Q: The target is a phage-associated protein of the BcepMu gp16 family, from Vibrio: MKKVTSPLSAEQFNALKSGFVKQGTSFSRWCLDHGLNRANTKSAILGSWNGPKACELRTEAVIASGIYNELI

The starting antibody Fv, numbered sequentially along its heavy (HC) and light (LC) chains, is: VH: EVQLVQSGAEVKKPGSSVKVSCKASGYTFTSYYMNWVRQAPGQGLEWMGEIDPSVGQAFYAQKFQGRVTITADKSTSTAYMELSSLRSEDTAVYYCARRAGRLLSQGQLLYWGQGTTVTVSS VL: DIQMTQSPSSLSASVGDRVTITCRISENIGDYLAWYQQKPGKAPKLLIYAADKLEDGVPSRFSGSGSGTDFTLTISSLQPEDFATYYCQHYELFPHTFGQGTKLEIK

Computed backbone of the complex, before any changes:
């Protein structure tokens, strides 16, 4: 797998949230489970914050949500 | 104290399946990926796959794709690895191992189970 | 697939020696590399993570260096308990790949 270096669009972020719901959880719950700040994680996903650590966090969220293959 | 306790040794015939369990304690089970690593006698370590128990999504090494199934039971804090269509070369010690942290940058394997010996013989 | 090659495959050394083990990876993995020690009949033990960070409780004679494709584990002064097999591991995303191992034996 490769890192998700491009920020997600608002539509892609909605798909990410729906991906968590399909797995019986939520974006917010997944953040809590992994010790992540929800606001910071959303910022990394949408690109308000886009450094190397933001890219890692975006990648983890995309993978865990199950939408990785839809984005590439 | 983090502990990973694996099920006991198994002797299997070629063509059968084995399911090894790994019961976790001392931490929040859903917060960390659980890995499976095997080691054939006299051989090196071989990564088989891992699971995110919070979502139930598993990832597999290409070599084992189609023969291995990794699952997690949140209610018992237990991960499972099932290997099907067993062959003699699947004789190995099977380890579960947890990531050191919750993030991709913390993917090193800090906590290991005691290992489960699976012997495949005719 | 990422290929990982450890060198040497085996090594004989004496107590007090400085030992260097290398790990070469076919792709740039940044610093997502760990080193493990394994003694016969035991699970591996994490020594080094993030290429050069010492895990808590690991003696300071162990050190790691490198980035990208070439990594080194160094033991500055061998002790009797250091005779074991050593593995490098890449953990940048999936898959996680181990090197083939380096067996360190008493001379």
């Amino acid at each position: 797998m490769k890192k998700v270096t491009s920020p997600l669009s608002a539509e892609q972020f909605n798909a990410l949230k729906s991906g968590f719901v399909k797995q019986g959880t939520s974006f917010s719950r997944w953040c809590l489970d992994h010790g992540l700040n929800r606001a910071n994680t959303k910022s990394a996903i949408l690109g308000s914050w886009n450094g190397p650590k933001a890219c890692e966090l975006r990648t983890e969220a995309v993978i865990a949500s199950g939408i990785y293959n839809e984005l590439i | 104290e983090v502990q990973l306790v694996q099920s006991g040794a198994e002797v299997k015939k070629p063509g059968s399946s084995v399911k090894v369990s790994c019961k976790a304690s001392g931490y929040t089970f859903t917060s960390y990926y659980m890995n499976w690593v095997r080691q054939a006698p006299g051989q090196g370590l071989e990564w088989m796959g891992e699971i995110d128990p919070s979502v139930g999504q598993a990832f597999y090494a290409q070599k084992f794709q189609g023969r291995v199934t990794i699952t997690a039971d949140k209610s018992t804090s237990t991960a499972y690895m099932e290997l099907s269509s067993l062959r003699s070369e699947d004789t190995a010690v099977y380890y579960c191992a947890r990531r050191a942290g919750r993030l991709l940058s913390q993917g090193q394997l800090l906590y290991w189970g005691q290992g489960t010996t699976v012997t495949v013989s005719s | 697939d990422i290929q990982m090659t450890q060198s040497p495959s085996s090594l004989s050394a004496s107590v007090g020696d400085r030992v260097t083990i290398t790990c070469r990876i076919s792709e740039n993995i940044g610093d997502y590399l760990a080193w493990y020690q394994q003694k016969p009949g035991k699970a591996p033990k994490l020594l080094i993570y993030a290429a050069d960070k010492l895990e808590d409780g690991v003696p300071s004679r162990f050190s790691g260096s490198g980035s990208g494709t070439d990594f080194t584990l160094t033991i500055s002064s061998l002790q009797p308990e250091d005779f074991a097999t050593y593995y490098c591991q890449h953990y940048e995303l999936f898959p996680h790949t181990f090197g083939q191992g380096t067996k360190l034996e008493i001379k």

All structures and binding effects here are predicted, not measured.

What does HC Y33->P + HC R102->K + LC Y32->F do? HC Y33 grazes target H34, E60 and I63, HC R102 lies against target H34 and G35, and LC Y32 hydrogen-bonds to target E56.

A: Computed binding goes down sharply, and no reliable pose emerges. LC F32 lacks the hydrogen-bonding hydroxyl, and proline may distort CDR-H1, but the effects cannot be separated.

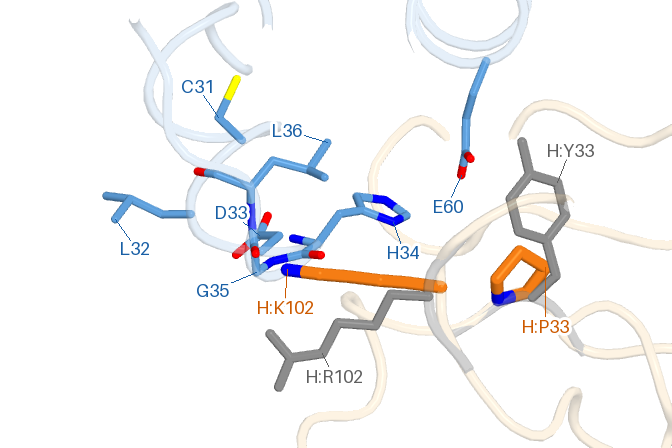
HC R102->K + HC Y33->P is overlaid on the earlier pose near target H34, G35 and E60, with old side chains gray, new ones orange and target residues blue. The close-ups each come from a single predicted structure, whose polar contacts are dashed; the description keeps to bonds found in a majority of the models.

Q: What about HC D52->L + HC V55->N in CDR-H2? D52 skims target W30, H34 and A64, while V55 rests on target F20 and Q23.

A: Computed binding holds level, so the start remains the running best. In a shifted pose, HC N55 hydrogen-bonds to the target backbone at I63 and A64, while bonds to target D33 and H34 disappear. Gains and losses probably cancel.

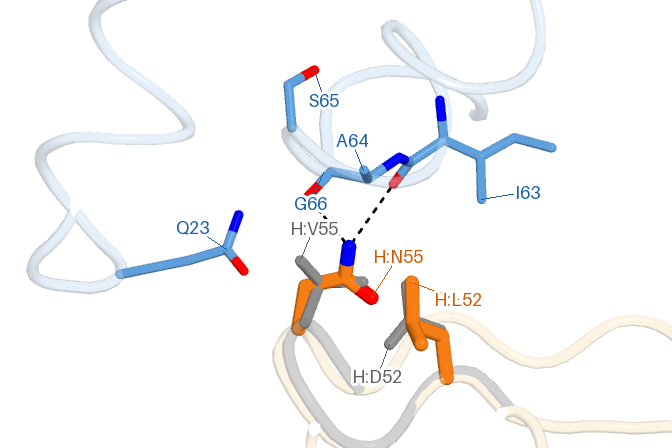
HC D52->L + HC V55->N appears in the new pose beside target I63, A64 and G66.

Q: And HC D52->Y + HC V55->T, at the same positions?

A: This pair is predicted to destabilize the complex severely. With no dependable pose, contacts cannot show which substitution is responsible.

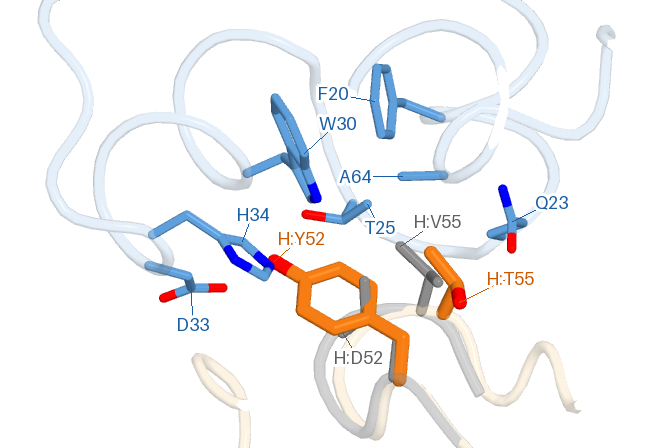
HC D52->Y + HC V55->T is laid onto the earlier pose near target F20, Q23 and W30.

Q: LC E92 in CDR-L3 forms a salt bridge with target K3. What happens with LC E92->S?

A: It is predicted to diminish binding, leaving the pose uncertain. Neutral serine cannot keep the charge pair, which likely helps hold the starting arrangement.

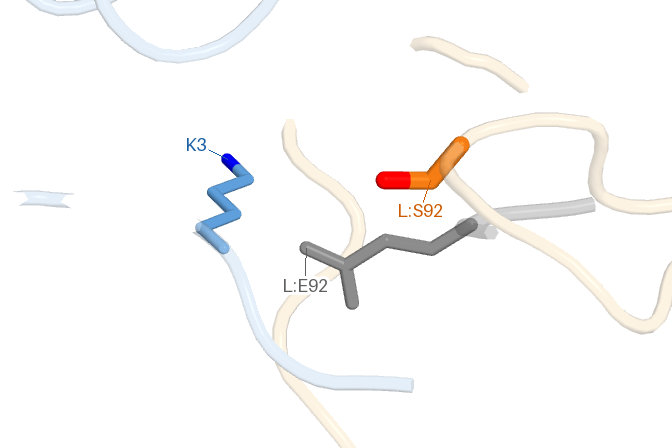
LC E92->S is shown with target K3.

Q: How does HC Y33->L fare, given the tyrosine's faint contact with target H34, E60 and I63?

A: Computed binding is essentially unchanged, and the substitution is not kept. Leucine brushes target H34 and E60, and HC D52 gains a hydrogen bond to target W30. The tyrosine seems to contribute little here that leucine cannot.

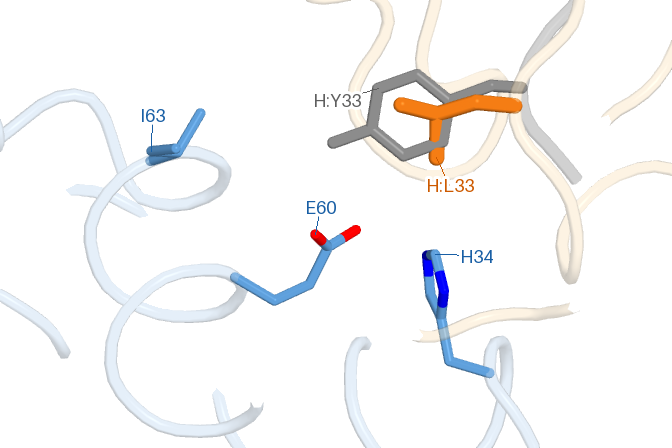
HC Y33->L sits near target H34, E60 and I63.

Q: What of LC Y32->N + LC F94->R? Y32 bonds to target E56, while F94 lies against target M1 and I63, with a backbone hydrogen bond to M1.

A: The mutant is predicted to diminish binding greatly and has no trustworthy pose. Arginine may suit those nonpolar neighbors poorly, and asparagine may fall short of target E56.

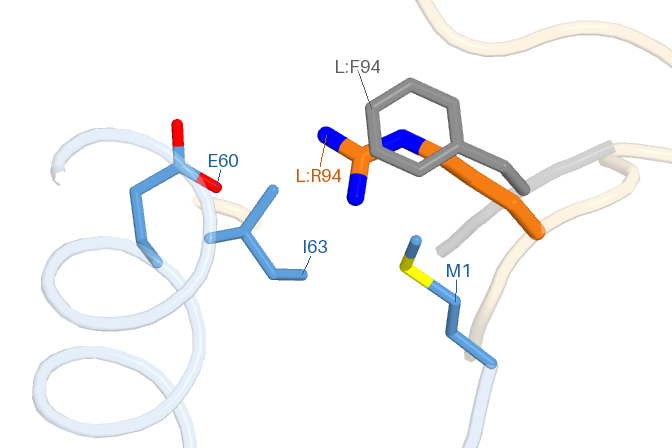
LC F94->R is drawn with target M1, E60 and I63.

Q: In CDR-H3, HC L103 contacts target L36, and HC S105 just reaches target E56. What does HC L103->K + HC S105->N give?

A: Computed binding goes down, and the placement is unclear. A charge beside the hydrophobic target L36 is one plausible cost, though the asparagine could also matter.

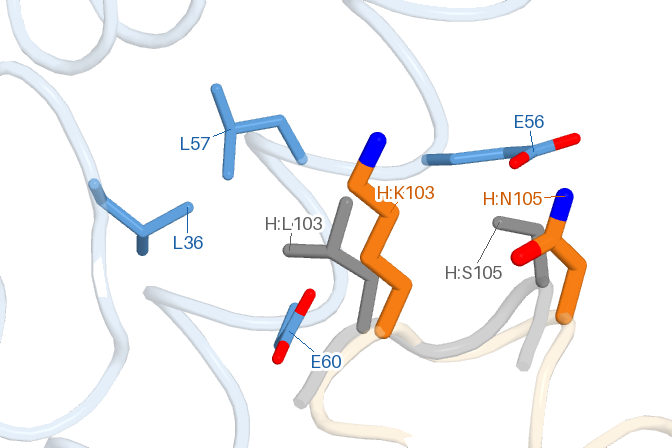
HC L103->K + HC S105->N appears near target L36, E56 and E60.

Q: And HC S31->T + HC F59->Y? S31 in CDR-H1 hydrogen-bonds to target D33 and H34, and F59 in CDR-H2 covers target M1 and I63.

A: Together they are predicted to destabilize the complex strongly, with no clear pose. The added methyl may crowd CDR-H1, or the added hydroxyl may be costly against a nonpolar surface.

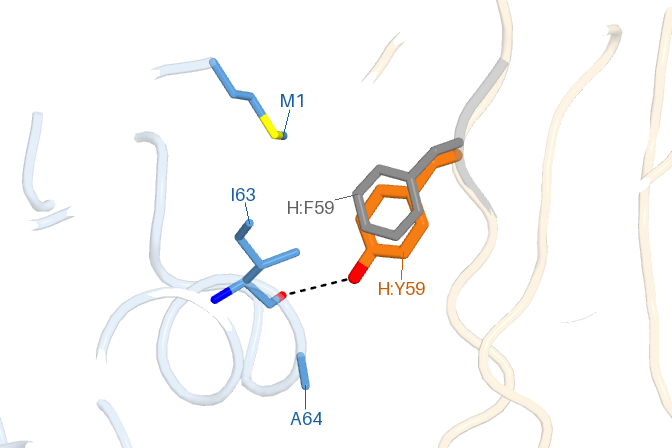
HC F59->Y is shown beside target M1, I63 and A64.

Q: What about HC S105->G alone, where serine only grazes target E56?

A: Computed binding goes down steeply, and the pose is unresolved. So faint a contact does not explain this; glycine may make CDR-H3 too flexible.

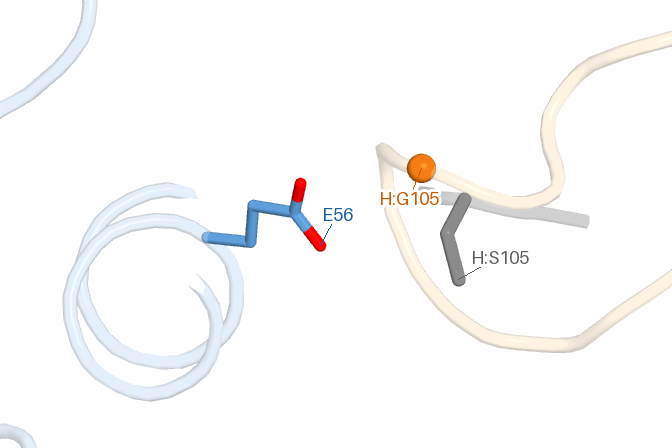
HC S105->G is pictured with target E56.

Q: How about HC D52->Y + LC Y32->R? The aspartate skims target W30, H34 and A64, and the CDR-L1 tyrosine bonds to target E56.

A: This mutant is predicted to boost binding greatly and becomes the running best. HC Y52 settles against target I63 and A64, and LC R32 forms a salt bridge with target E56. The pose shifts, moving HC S54 from target D33 and H34 to Q23. Added packing and charge pairing may work together, since the same HC tyrosine fares badly alongside HC T55.

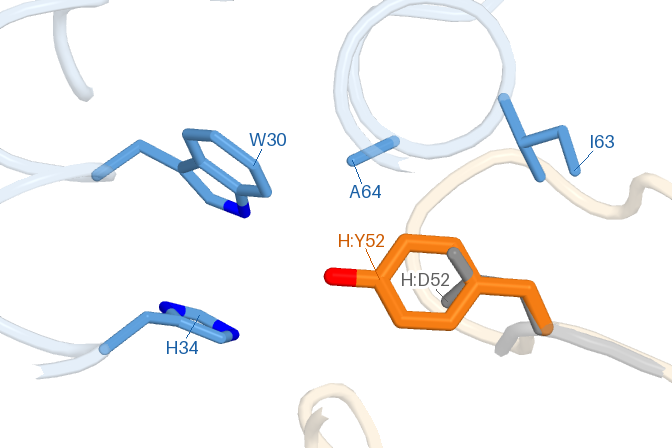
HC D52->Y appears in the new pose among target W30, H34, I63 and A64.

Q: From there, what does HC L104->R do? This CDR-H3 leucine lies against target E56 and E60, and its backbone bonds to E60.

A: It is predicted to diminish binding severely, and no credible pose remains. Despite the nearby acids, the site probably needs hydrophobic packing along the target helix more than a positive charge.

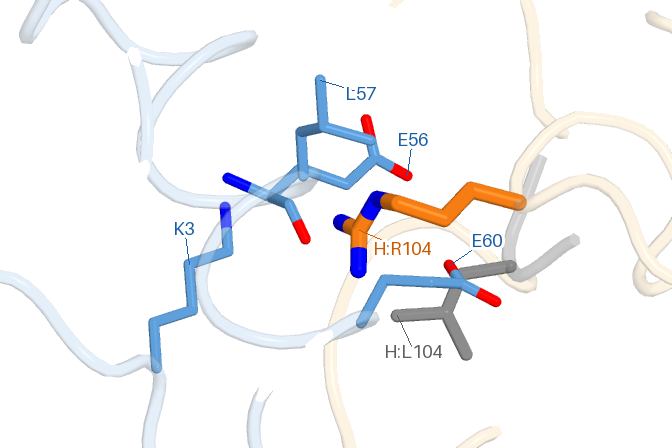
HC L104->R is overlaid on the earlier pose near target E56, L57 and E60.

Q: And HC S105->Y + LC R32->E? Both old residues meet target E56, the serine faintly and the arginine through its salt bridge.

A: Computed binding goes far down, with no settled pose. LC E32 likely repels target E56, and the bulky tyrosine may add crowding.

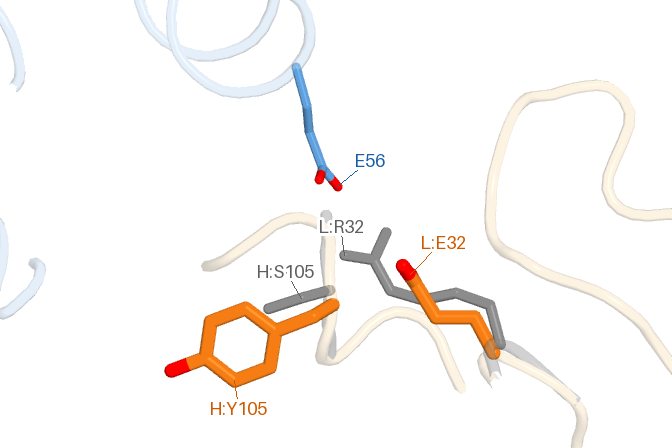
HC S105->Y + LC R32->E is laid onto the earlier pose beside target E56.

Q: HC F59 now touches target M1, I63 and Y68, and HC L103 touches target H34 and E60. What follows from HC F59->Y + HC L103->M?

A: The pair is predicted to destabilize the complex greatly. HC M103 adds target L36, but HC Y59 loses target Y68, and HC Q57 lets go of target I63, Y68 and N69. Suspicion falls on HC Y59, present in two poor mutants, though it is never tested alone.

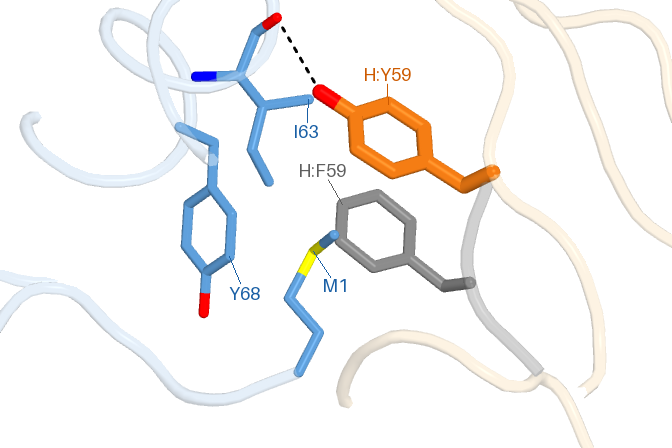
HC F59->Y is drawn with target M1, I63 and Y68.

Q: What about HC R102->F + HC G107->N + HC Q108->R in CDR-H3? R102 bonds to the backbone of target D33 and rests on target H34; the others make no lasting contact.

A: Computed binding goes up, and all three join the running best. HC F102 nestles among target W30, H34, E60 and A64. Its companions still make no stable contact, so the ring is the likeliest contributor, although indirect effects remain possible. The gain comes despite LC E92 losing its bridge to target K3 and LC R32 nearing the like-charged target K53.

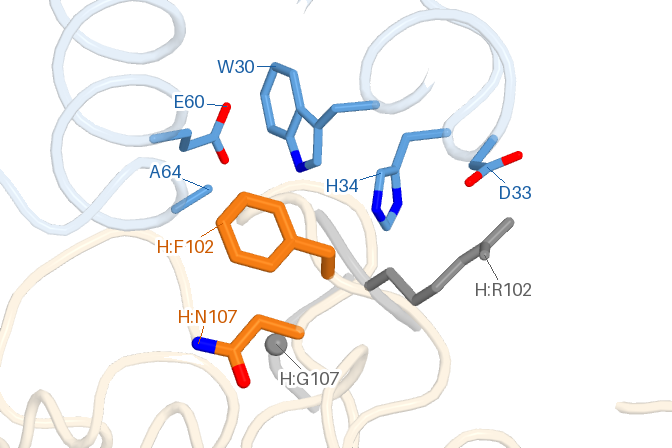
HC R102->F + HC G107->N is shown with target W30, H34, E60 and A64.

Q: And HC L103->M + HC L104->F? Here L103 contacts target L36 and E60, and L104 contacts target E56 and E60.

A: This combination is predicted to stabilize the complex and is carried forward. HC M103 adds target H34, while HC F104 keeps the backbone bond to target E60 and extends to M1, T59 and I63. Broader nonpolar coverage probably helps, though neither substitution is isolated.

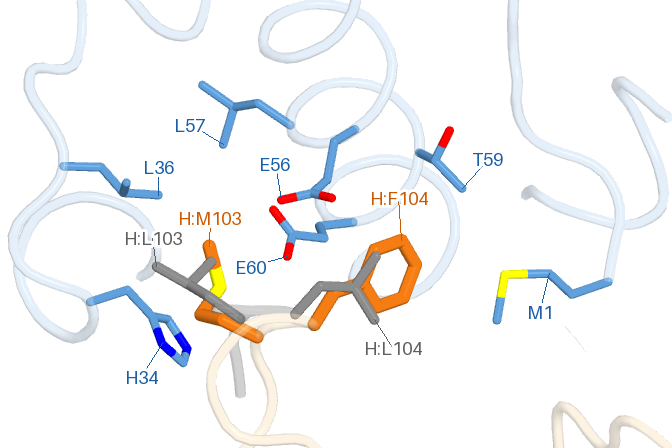
HC L103->M + HC L104->F appears among target M1, H34, L36, T59 and E60.

Q: HC Y33 now brushes target I63, and LC F94 rests on target M1. What does HC Y33->S + LC F94->L do?

A: It is predicted to diminish binding. LC L94 still meets target M1, but HC S33 has no steady partner, and HC F102 loses target W30 and E60. Although HC R99 gains a salt bridge to target E60, the small serine may leave neighboring side chains less supported.

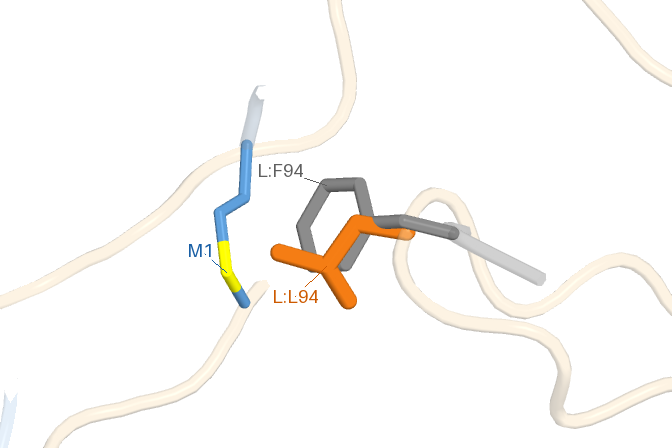
LC F94->L is pictured beside target M1.

Q: What of HC S54->R + LC F94->I? The serine hydrogen-bonds to target Q23, and the phenylalanine touches target M1.

A: Computed binding hardly moves, so the running best stands. HC R54 trades the hydrogen bond for packing against target Q23, and LC I94 retains target M1. Both sites appear to have some tolerance.

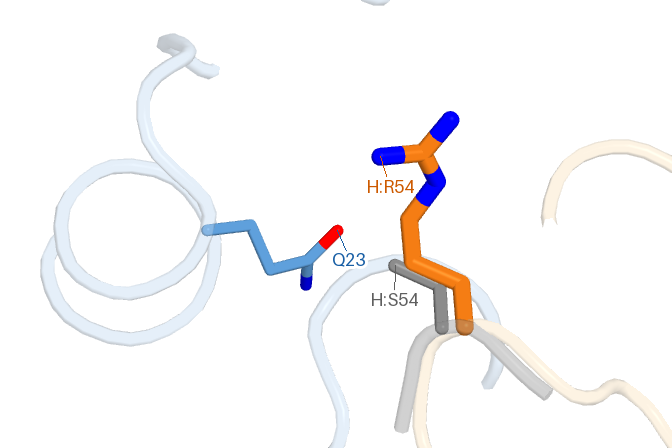
HC S54->R is shown with target Q23.

Q: And HC Y33->F, where the tyrosine only grazes target I63?

A: The substitution is predicted to boost binding and enters the running best. HC F33 now packs against target I63, probably because a ring without the hydroxyl sits more easily on that nonpolar side chain.

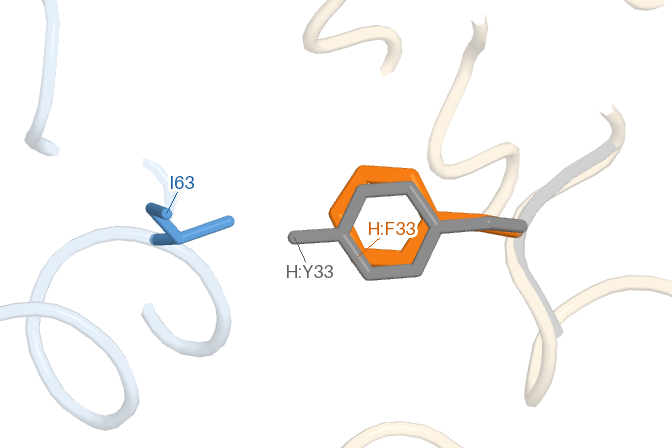
HC Y33->F is drawn beside target I63.

Q: Which design is best overall?

A: It carries HC Y33->F + HC D52->Y + HC R102->F + HC L103->M + HC L104->F + HC G107->N + HC Q108->R + LC Y32->R, which together are predicted to boost binding greatly over the start: VH: EVQLVQSGAEVKKPGSSVKVSCKASGYTFTSYFMNWVRQAPGQGLEWMGEIYPSVGQAFYAQKFQGRVTITADKSTSTAYMELSSLRSEDTAVYYCARRAGFMFSQNRLLYWGQGTTVTVSS VL: DIQMTQSPSSLSASVGDRVTITCRISENIGDRLAWYQQKPGKAPKLLIYAADKLEDGVPSRFSGSGSGTDFTLTISSLQPEDFATYYCQHYELFPHTFGQGTKLEIK

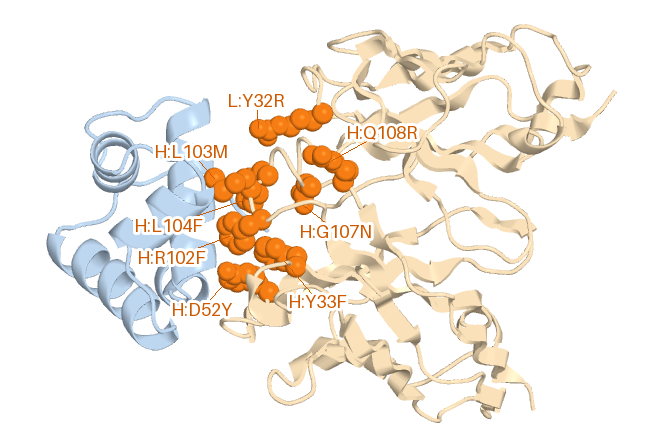
The whole final complex shows the target in pale blue and the binder in pale orange, with substituted side chains as orange spheres.

Q: What does this target want from a binder?

A: The predictions favor broad, largely aromatic coverage of its helices. HC F102, M103 and F104 cover target W30, H34, L36 and the helical face from E56 to A64. HC F33, Y52 and F59 add packing around target I63, A64 and Y68, and a hydrophobic residue at LC position 94 meets target M1. The favored polar links are a salt bridge from LC R32 to target E56 and hydrogen bonds from the HC F104 backbone to target E60 and from HC Q57 to target N69.

The predictions argue against arginine at HC 104, glycine at HC 105 and, at least in the starting pose, serine at LC 92. Less certainly, because these come with other substitutions, they disfavor tyrosine at HC 59, proline or serine at HC 33, an acid at LC 32, and positive charge at HC 103 or LC 94.